User: The target is a DUF5018 domain-containing protein from Dysgonomonas.

Target sequence: MKKLIYTIFILAGCILLNNCSTPDDDIDADLALNQADKITRFRVYKNINEFYDATISHDDTTIVLSLPANMGLDKLQPEVIVSENAKVSPSSGAIQSFITPPVIYKVVAQDGTHIREYKVTVNNNLN

Starting nanobody, numbered sequentially along the chain: DVQLVESGGGLVHPGGSLRLSCAASGRTFSTRLYGWFRQAPGKDREFVAAILRTVPLTYYADSVQGRFTISRDNDKNSVYLQMNSLKPEDTAVYYCAAQGPDRTGYAEENYDYWGRGTQVTVSS

Here is the predicted structure of the unmutated complex.
């Protein structure tokens, strides 16, 4: 009786310790962050307080932005926000022409190996 | 949250120059806009200049246009105000402020985060 009770407590403690933490859970969370390669915002400012946001499709890697007819398409400086620690080329705020679609924006994840290329179309037919 | 700490204030003669610095820390990646405000004794706090965090777009109050230059260094999470051709009417406490991602407007109620200010005194 005493040995059996003592054995049960030891086994329960070991089971709980074995189940308390696994490296796989931490690795999976770090891998997801490290591999993220998305554009989460594509925006053109008219001025500091007026802007136009694009529609972003991650599944087919397309971005569509509509601007008013009076905005030219040949020298835009889009704000491009990407996944944490990812990089994008062309960079946010770089001068770009959108006269001839598509314009390619390449996102490289923090891990340097996961890459997503977005096809960007900008038009000026917004009423 | 974003924390902002101003520095570089001081006493200067009319026509002189000062450069204010604002160190930002915390969740700075979500900041849309940085601004400088100032408050002279007995006056309301007024807008001075603003800069977007992510694109090179700035805006200035008429009273400082051509004399003050706002800039930023995102690698250092820092915002600067270069103040040239200083006048006695520029005497004030200068505040750094930051706008979250969902705000717009230049008025102070549209800024979510504020520093404690740095004194600038322009006097003979």

Nothing here is measured in a lab: the structures are computed, and each effect is judged by how a prediction model rates the interface.

What does the binder change R32->D/Q99->Y do?

Model: It is a predicted loss. R32 in CDR1 hydrogen-bonds to target N49 and the backbone of target I48, despite lying near the target's positive R43. Aspartate removes that like-charge pairing but makes no lasting contact, and the binder shifts. Position 99 in CDR3 has no stable contact with either side chain. The lost bonds may outweigh any charge relief, and the starting design remains the current lead.

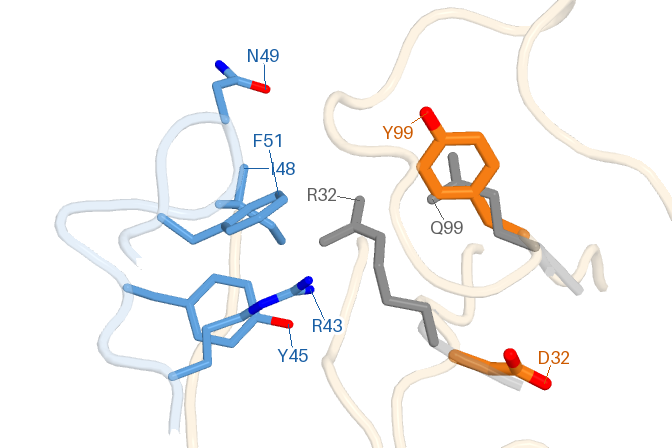
R32->D/Q99->Y near target R43, I48 and N49, with old side chains gray, new ones orange and target residues blue. Throughout, dashed lines are the polar contacts of just the one model drawn; the description keeps to bonds found in a majority of the models.

User: What about V55->Y/Y106->N?

Model: This is a much poorer predicted binder. In CDR2, Y55 keeps valine's contacts with target Y45, E79 and G93 and adds a hydrogen bond to the target's Q77 backbone. In CDR3, however, the smaller N106 only grazes target I48 and N49, where the tyrosine rests. Binder T54 also loses its packing against target E79. Either change could be responsible.

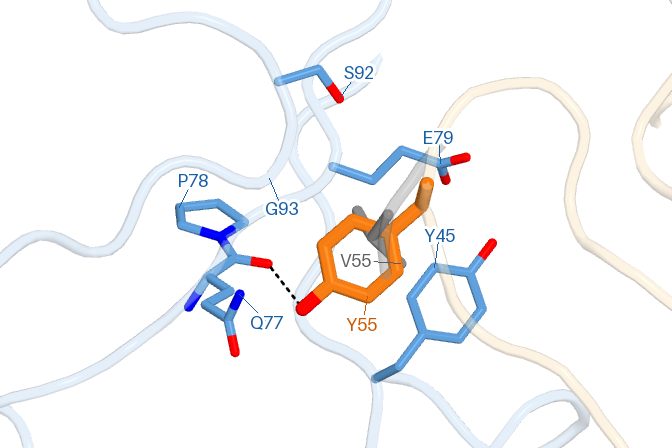
V55->Y beside target Y45, Q77, E79 and G93.

User: And R53->Y/V55->Y/P56->V, all in CDR2?

Model: The predicted loss is large. In the current lead, V55 nestles against target Y45, E79 and G93, P56 meets target Q77, and R53 brushes target I81. The variant cannot be placed reliably, so its contacts are unknown. Adding two rings while removing a rigid proline may distort the loop.

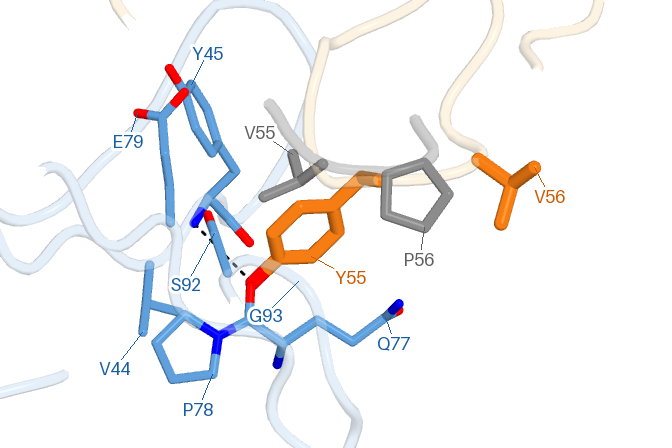
V55->Y/P56->V with target Y45, Q77 and E79.

User: How does L33->N/L52->I/G105->F fare, with a change in each loop?

Model: It is expected to be a far weaker binder. Both leucines normally touch target I48, L52 also meets target Y45, and the G105 backbone hydrogen-bonds to target N49. No dependable arrangement emerges for the variant. A polar asparagine beside a hydrophobic patch, or a ring replacing glycine, could each be disruptive.

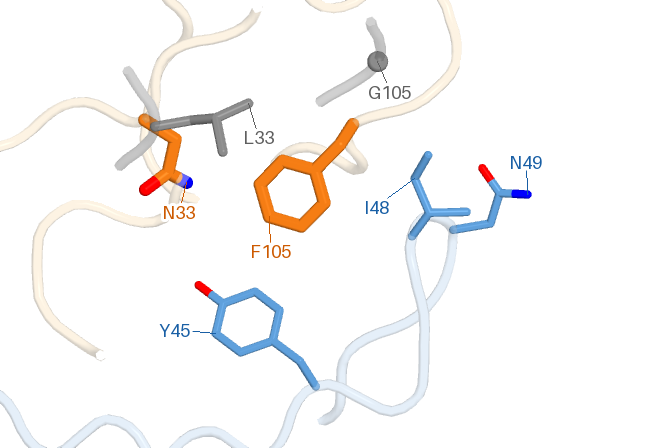
G105->F/L33->N near target Y45, I48 and N49.

User: The next step is L52->W/T54->Y/T58->D in CDR2.

Model: That brings a large predicted loss, with the binder's position left uncertain. In the current lead, T54 hydrogen-bonds to target E79 and, through its backbone, to target S92, while T58 skims target I48. Tyrosine probably cannot reproduce threonine's short polar reach, and tryptophan may crowd the leucine's place against target Y45 and I48.

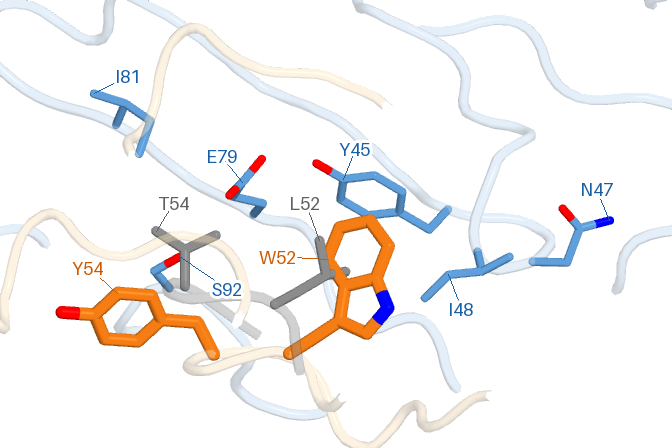
L52->W/T54->Y among target Y45, I48, E79 and S92.

User: What happens with L52->I/R53->K/G105->L?

Model: The result is a poorer predicted binder. I52 keeps target Y45 but loses target I48, and K53 gives up a faint contact with target I81. L105 leans on target I48 in place of glycine's backbone bond to target N49. Binder R32 loses both hydrogen bonds, and a new salt bridge from binder D102 to target R43 apparently does not compensate.

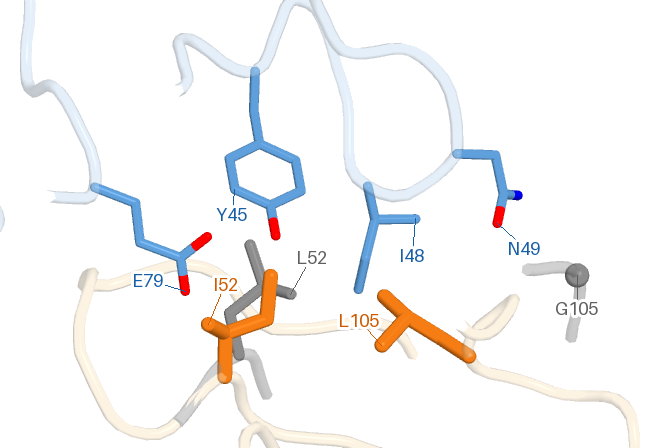
L52->I/G105->L beside target Y45, I48 and N49.

User: And P56->T/Y106->L?

Model: Predicted binding is essentially unchanged, so the current lead stays. T56 drops proline's contact with target Q77, L106 keeps target I48 but not N49, and binder Y59 settles against target I48. Neither the proline nor the tyrosine ring seems essential here.

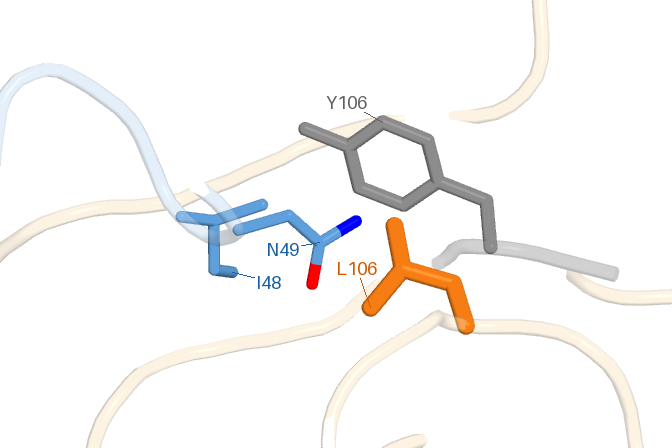
Y106->L next to target I48 and N49.

User: What does R32->N/P56->A give?

Model: A much weaker binder is expected, and the complex is too uncertain to show new contacts. The changes remove the arginine that bonds to target I48 and N49 and the proline that meets target Q77. Since the previous step tolerates replacing P56, position 32 is the likelier cause, though alanine may behave differently from threonine.

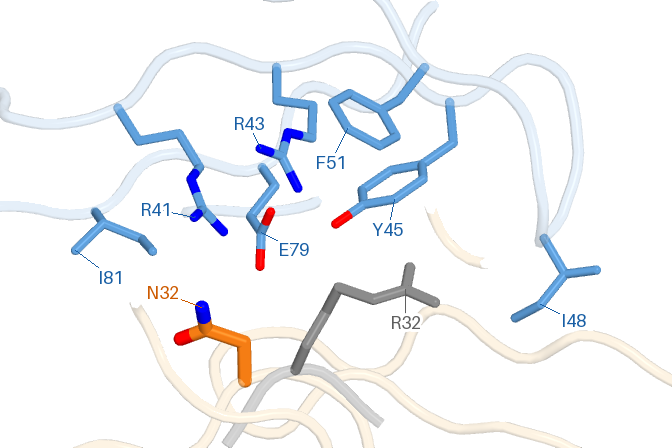
R32->N near target R41, R43, Y45 and I48.

User: How about L33->V/L52->V?

Model: This is a predicted gain, and it becomes the current lead. V52 retains leucine's contacts with target Y45 and I48, while V33 draws back to a light touch on target I48. Binder T104 gains contact with target N49, and binder Y106 leaves target I48. Shorter hydrophobic side chains may let the loops settle more comfortably, but the contacts do not clearly explain the gain or assign it to either valine.

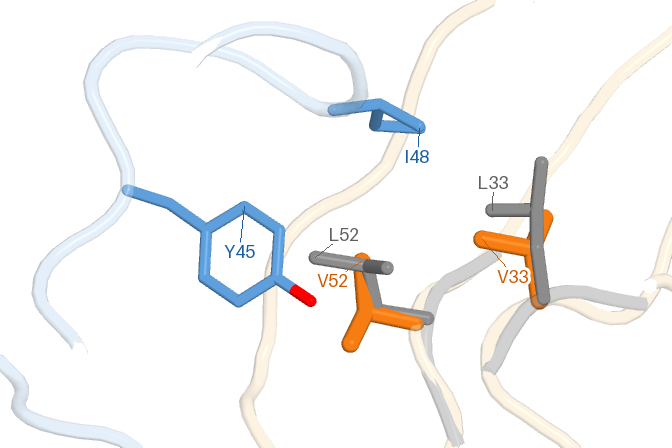
L33->V/L52->V beside target Y45 and I48.

User: With those valines carried forward, what does R32->Y/T104->S do?

Model: It makes a poorer predicted binder. In the current lead, R32 hydrogen-bonds to target Y45 and the target's I48 backbone, whereas Y32 lies against target R41 and I81. In CDR3, S104 keeps target F51 but loses target N49. Binder F29 reaches target S83 and E84, while binder V52 leaves target Y45. The new packing apparently falls short of replacing what is lost.

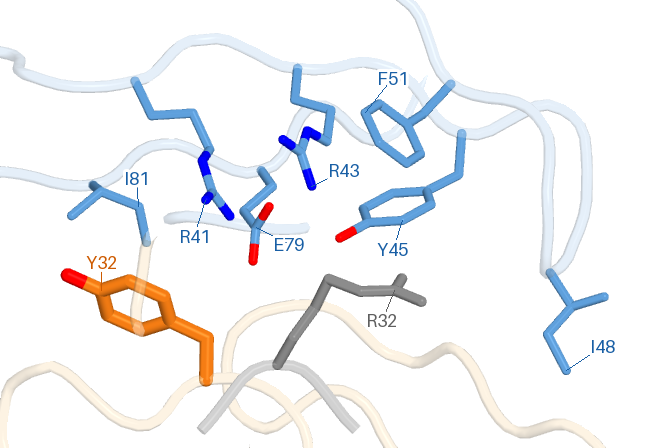
R32->Y among target R41, R43, Y45 and I81.

User: And V52->L/Y106->A?

Model: A large loss is predicted. L52 touches target Y45 and I48 just as valine does, but A106 hardly reaches target N49, which the tyrosine rests against. Binder T104 loses that same partner. Thinner contact around target N49 may be the cost, though the restored leucine could contribute.

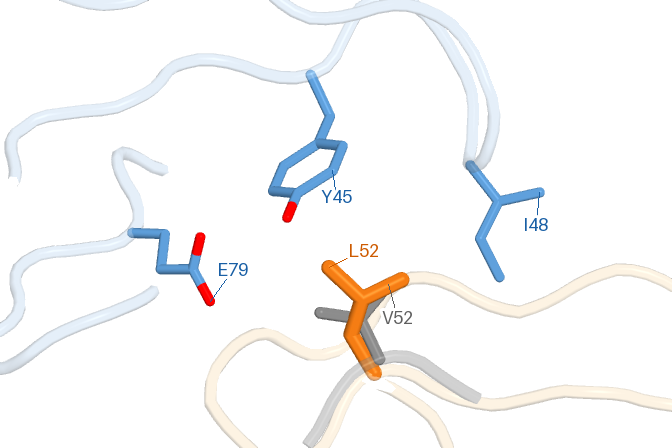
V52->L with target Y45, I48 and E79.

User: What about R32->H/V52->G/Y59->W?

Model: This is expected to bind far more weakly. The changes replace R32, with its hydrogen bonds, and two CDR2 residues that lie against target I48. The variant has no trustworthy placement. Glycine plausibly leaves a hydrophobic gap and loosens the loop, but its effect cannot be separated from the others.

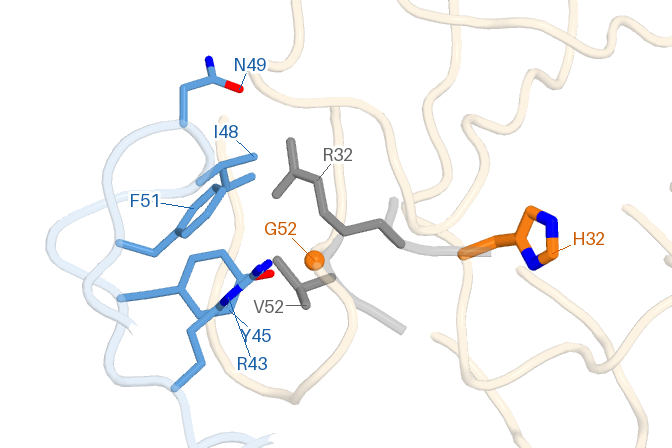
R32->H/V52->G laid onto the current lead's pose, near target R43, Y45 and I48.

User: How does R32->Y/V55->N turn out?

Model: It is a much poorer predicted binder, with no clear way of sitting on the target. Besides giving up the arginine, it puts a polar amide where valine fits against target Y45, E79 and G93. That spot may prefer a nonpolar side chain, since burying an amide without hydrogen-bond partners is costly.

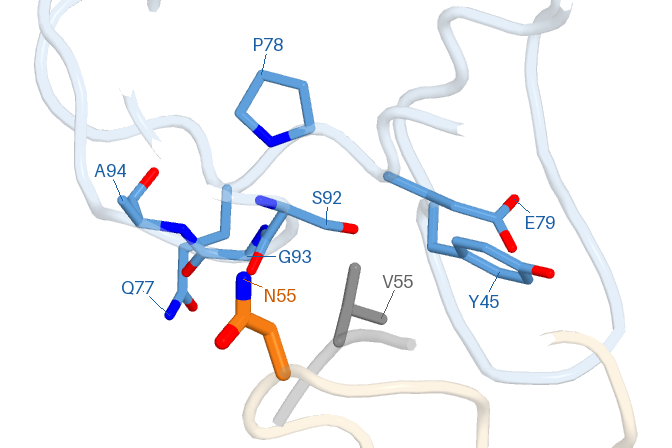
V55->N laid onto the current lead's pose, beside target Y45, E79 and G93.

User: And T54->F/T104->Y?

Model: The prediction is a large loss. T54 hydrogen-bonds to target E79 and touches target I81, while T104 sits against target N49 and F51. Phenylalanine has no hydroxyl to offer the glutamate, and either ring may be too bulky, though the modelled complex is too doubtful to confirm this.

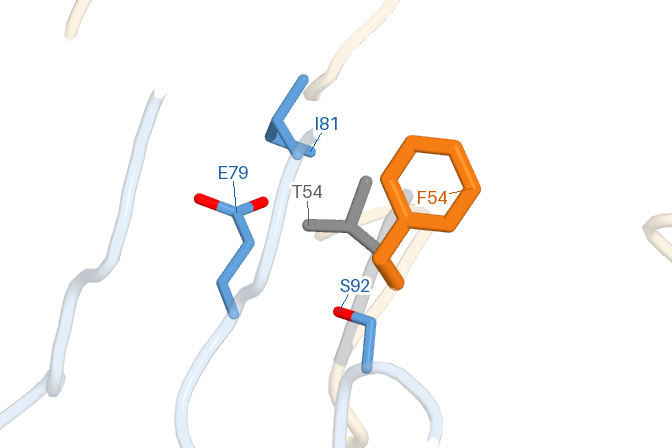
T54->F near target E79, I81 and S92.

User: What comes of R32->Y/I51->T/P101->R?

Model: A far weaker binder is expected. Y32 trades arginine's hydrogen bonds for contact with target I81, and T51 in CDR2 loses a glancing touch on target I48. In CDR3, R101 hydrogen-bonds to target T40 but brings positive charge close to target R41, which proline only brushes. Repulsion may add to the cost as binder V52 and T104 lose target Y45 and N49, respectively.

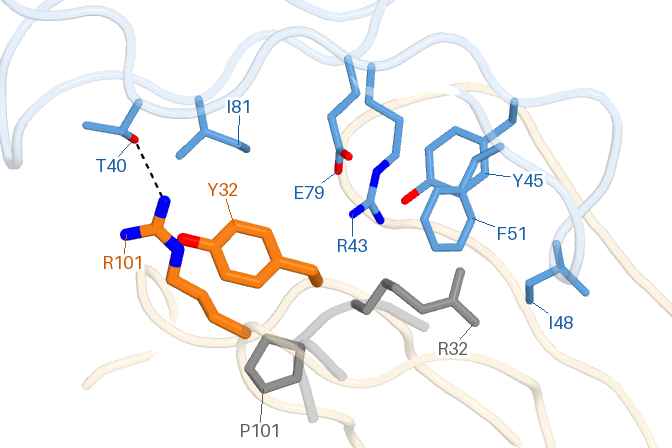
R32->Y/P101->R with target T40, R43 and I81.

User: What about R32->Y/T104->S/Y111->M?

Model: This step is a large predicted loss. Y32 meets target I81 instead of making arginine's bonds, and S104 retains only target F51. The binder's P101 backbone gains a bond to target R41, but its G105 backbone loses the bond to target N49. Position 111 in CDR3 has no stable target contact before or after, so the extra harm beyond R32->Y/T104->S is probably indirect, perhaps through loop shape.

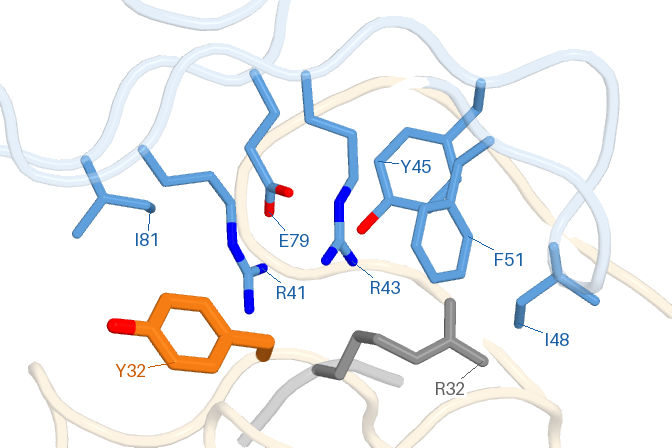
R32->Y near target R41, Y45 and I81.

User: And R32->Y/T104->S/Y106->A?

Model: This is a better predicted binder and becomes the current lead. Y32 exchanges arginine's bonds for packing against target R41 and I81, S104 keeps target F51, and binder F29 meets target E84. Where tyrosine leans on target N49, A106 bonds to it through its backbone. Binder G105 switches from target N49 to a bond with the target's I48 backbone, and the binder's P101 backbone bonds to target R41.

Because R32->Y/T104->S alone is a predicted loss, Y106->A makes the difference here, perhaps by letting the CDR3 backbone approach more closely. Yet the same change accompanies a large predicted loss alongside V52->L, so its benefit appears to depend on its partners.

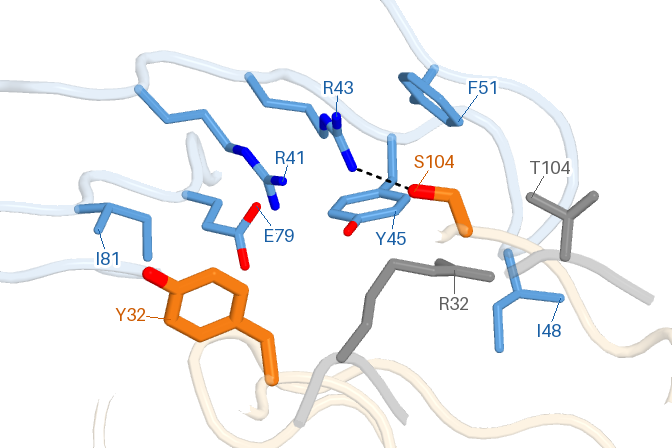
R32->Y/T104->S among target R41, F51 and I81.

User: Which design is best overall, and what does this target want from a binder?

Model: The best carries R32->Y/L33->V/L52->V/T104->S/Y106->A. It is expected to be a far stronger binder than the start, and its interface is modelled with confidence.

Final sequence: DVQLVESGGGLVHPGGSLRLSCAASGRTFSTYVYGWFRQAPGKDREFVAAIVRTVPLTYYADSVQGRFTISRDNDKNSVYLQMNSLKPEDTAVYYCAAQGPDRSGAAEENYDYWGRGTQVTVSS

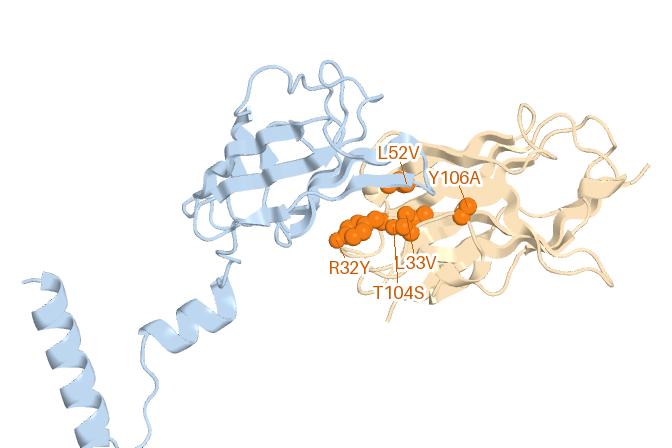
The whole final complex, with the target pale blue, the binder pale orange and side chains that differ from the start as orange spheres.

The predictions favor hydrophobic cover from CDR2 over target Y45 and I48, supplied by compact V52 and V55 together with L57 and Y59. Beside these, they favor a small polar T54, bonding to target E79 and S92. In CDR3, they favor small residues at 104 to 106, with S104 against target F51 and backbone hydrogen bonds to target I48 and N49, while P101 bonds to target R41. In CDR1, tyrosine at 32 suits target R41 and I81, but it comes out ahead of arginine only when accompanied by S104 and A106.

The predictions argue against large rings at binder positions 52 to 55, 104 and 105, asparagine at 33 or 55, added positive charge near target R41, and methionine in place of Y111. Most of these warnings come from combined changes, so they are leanings rather than rules for single residues.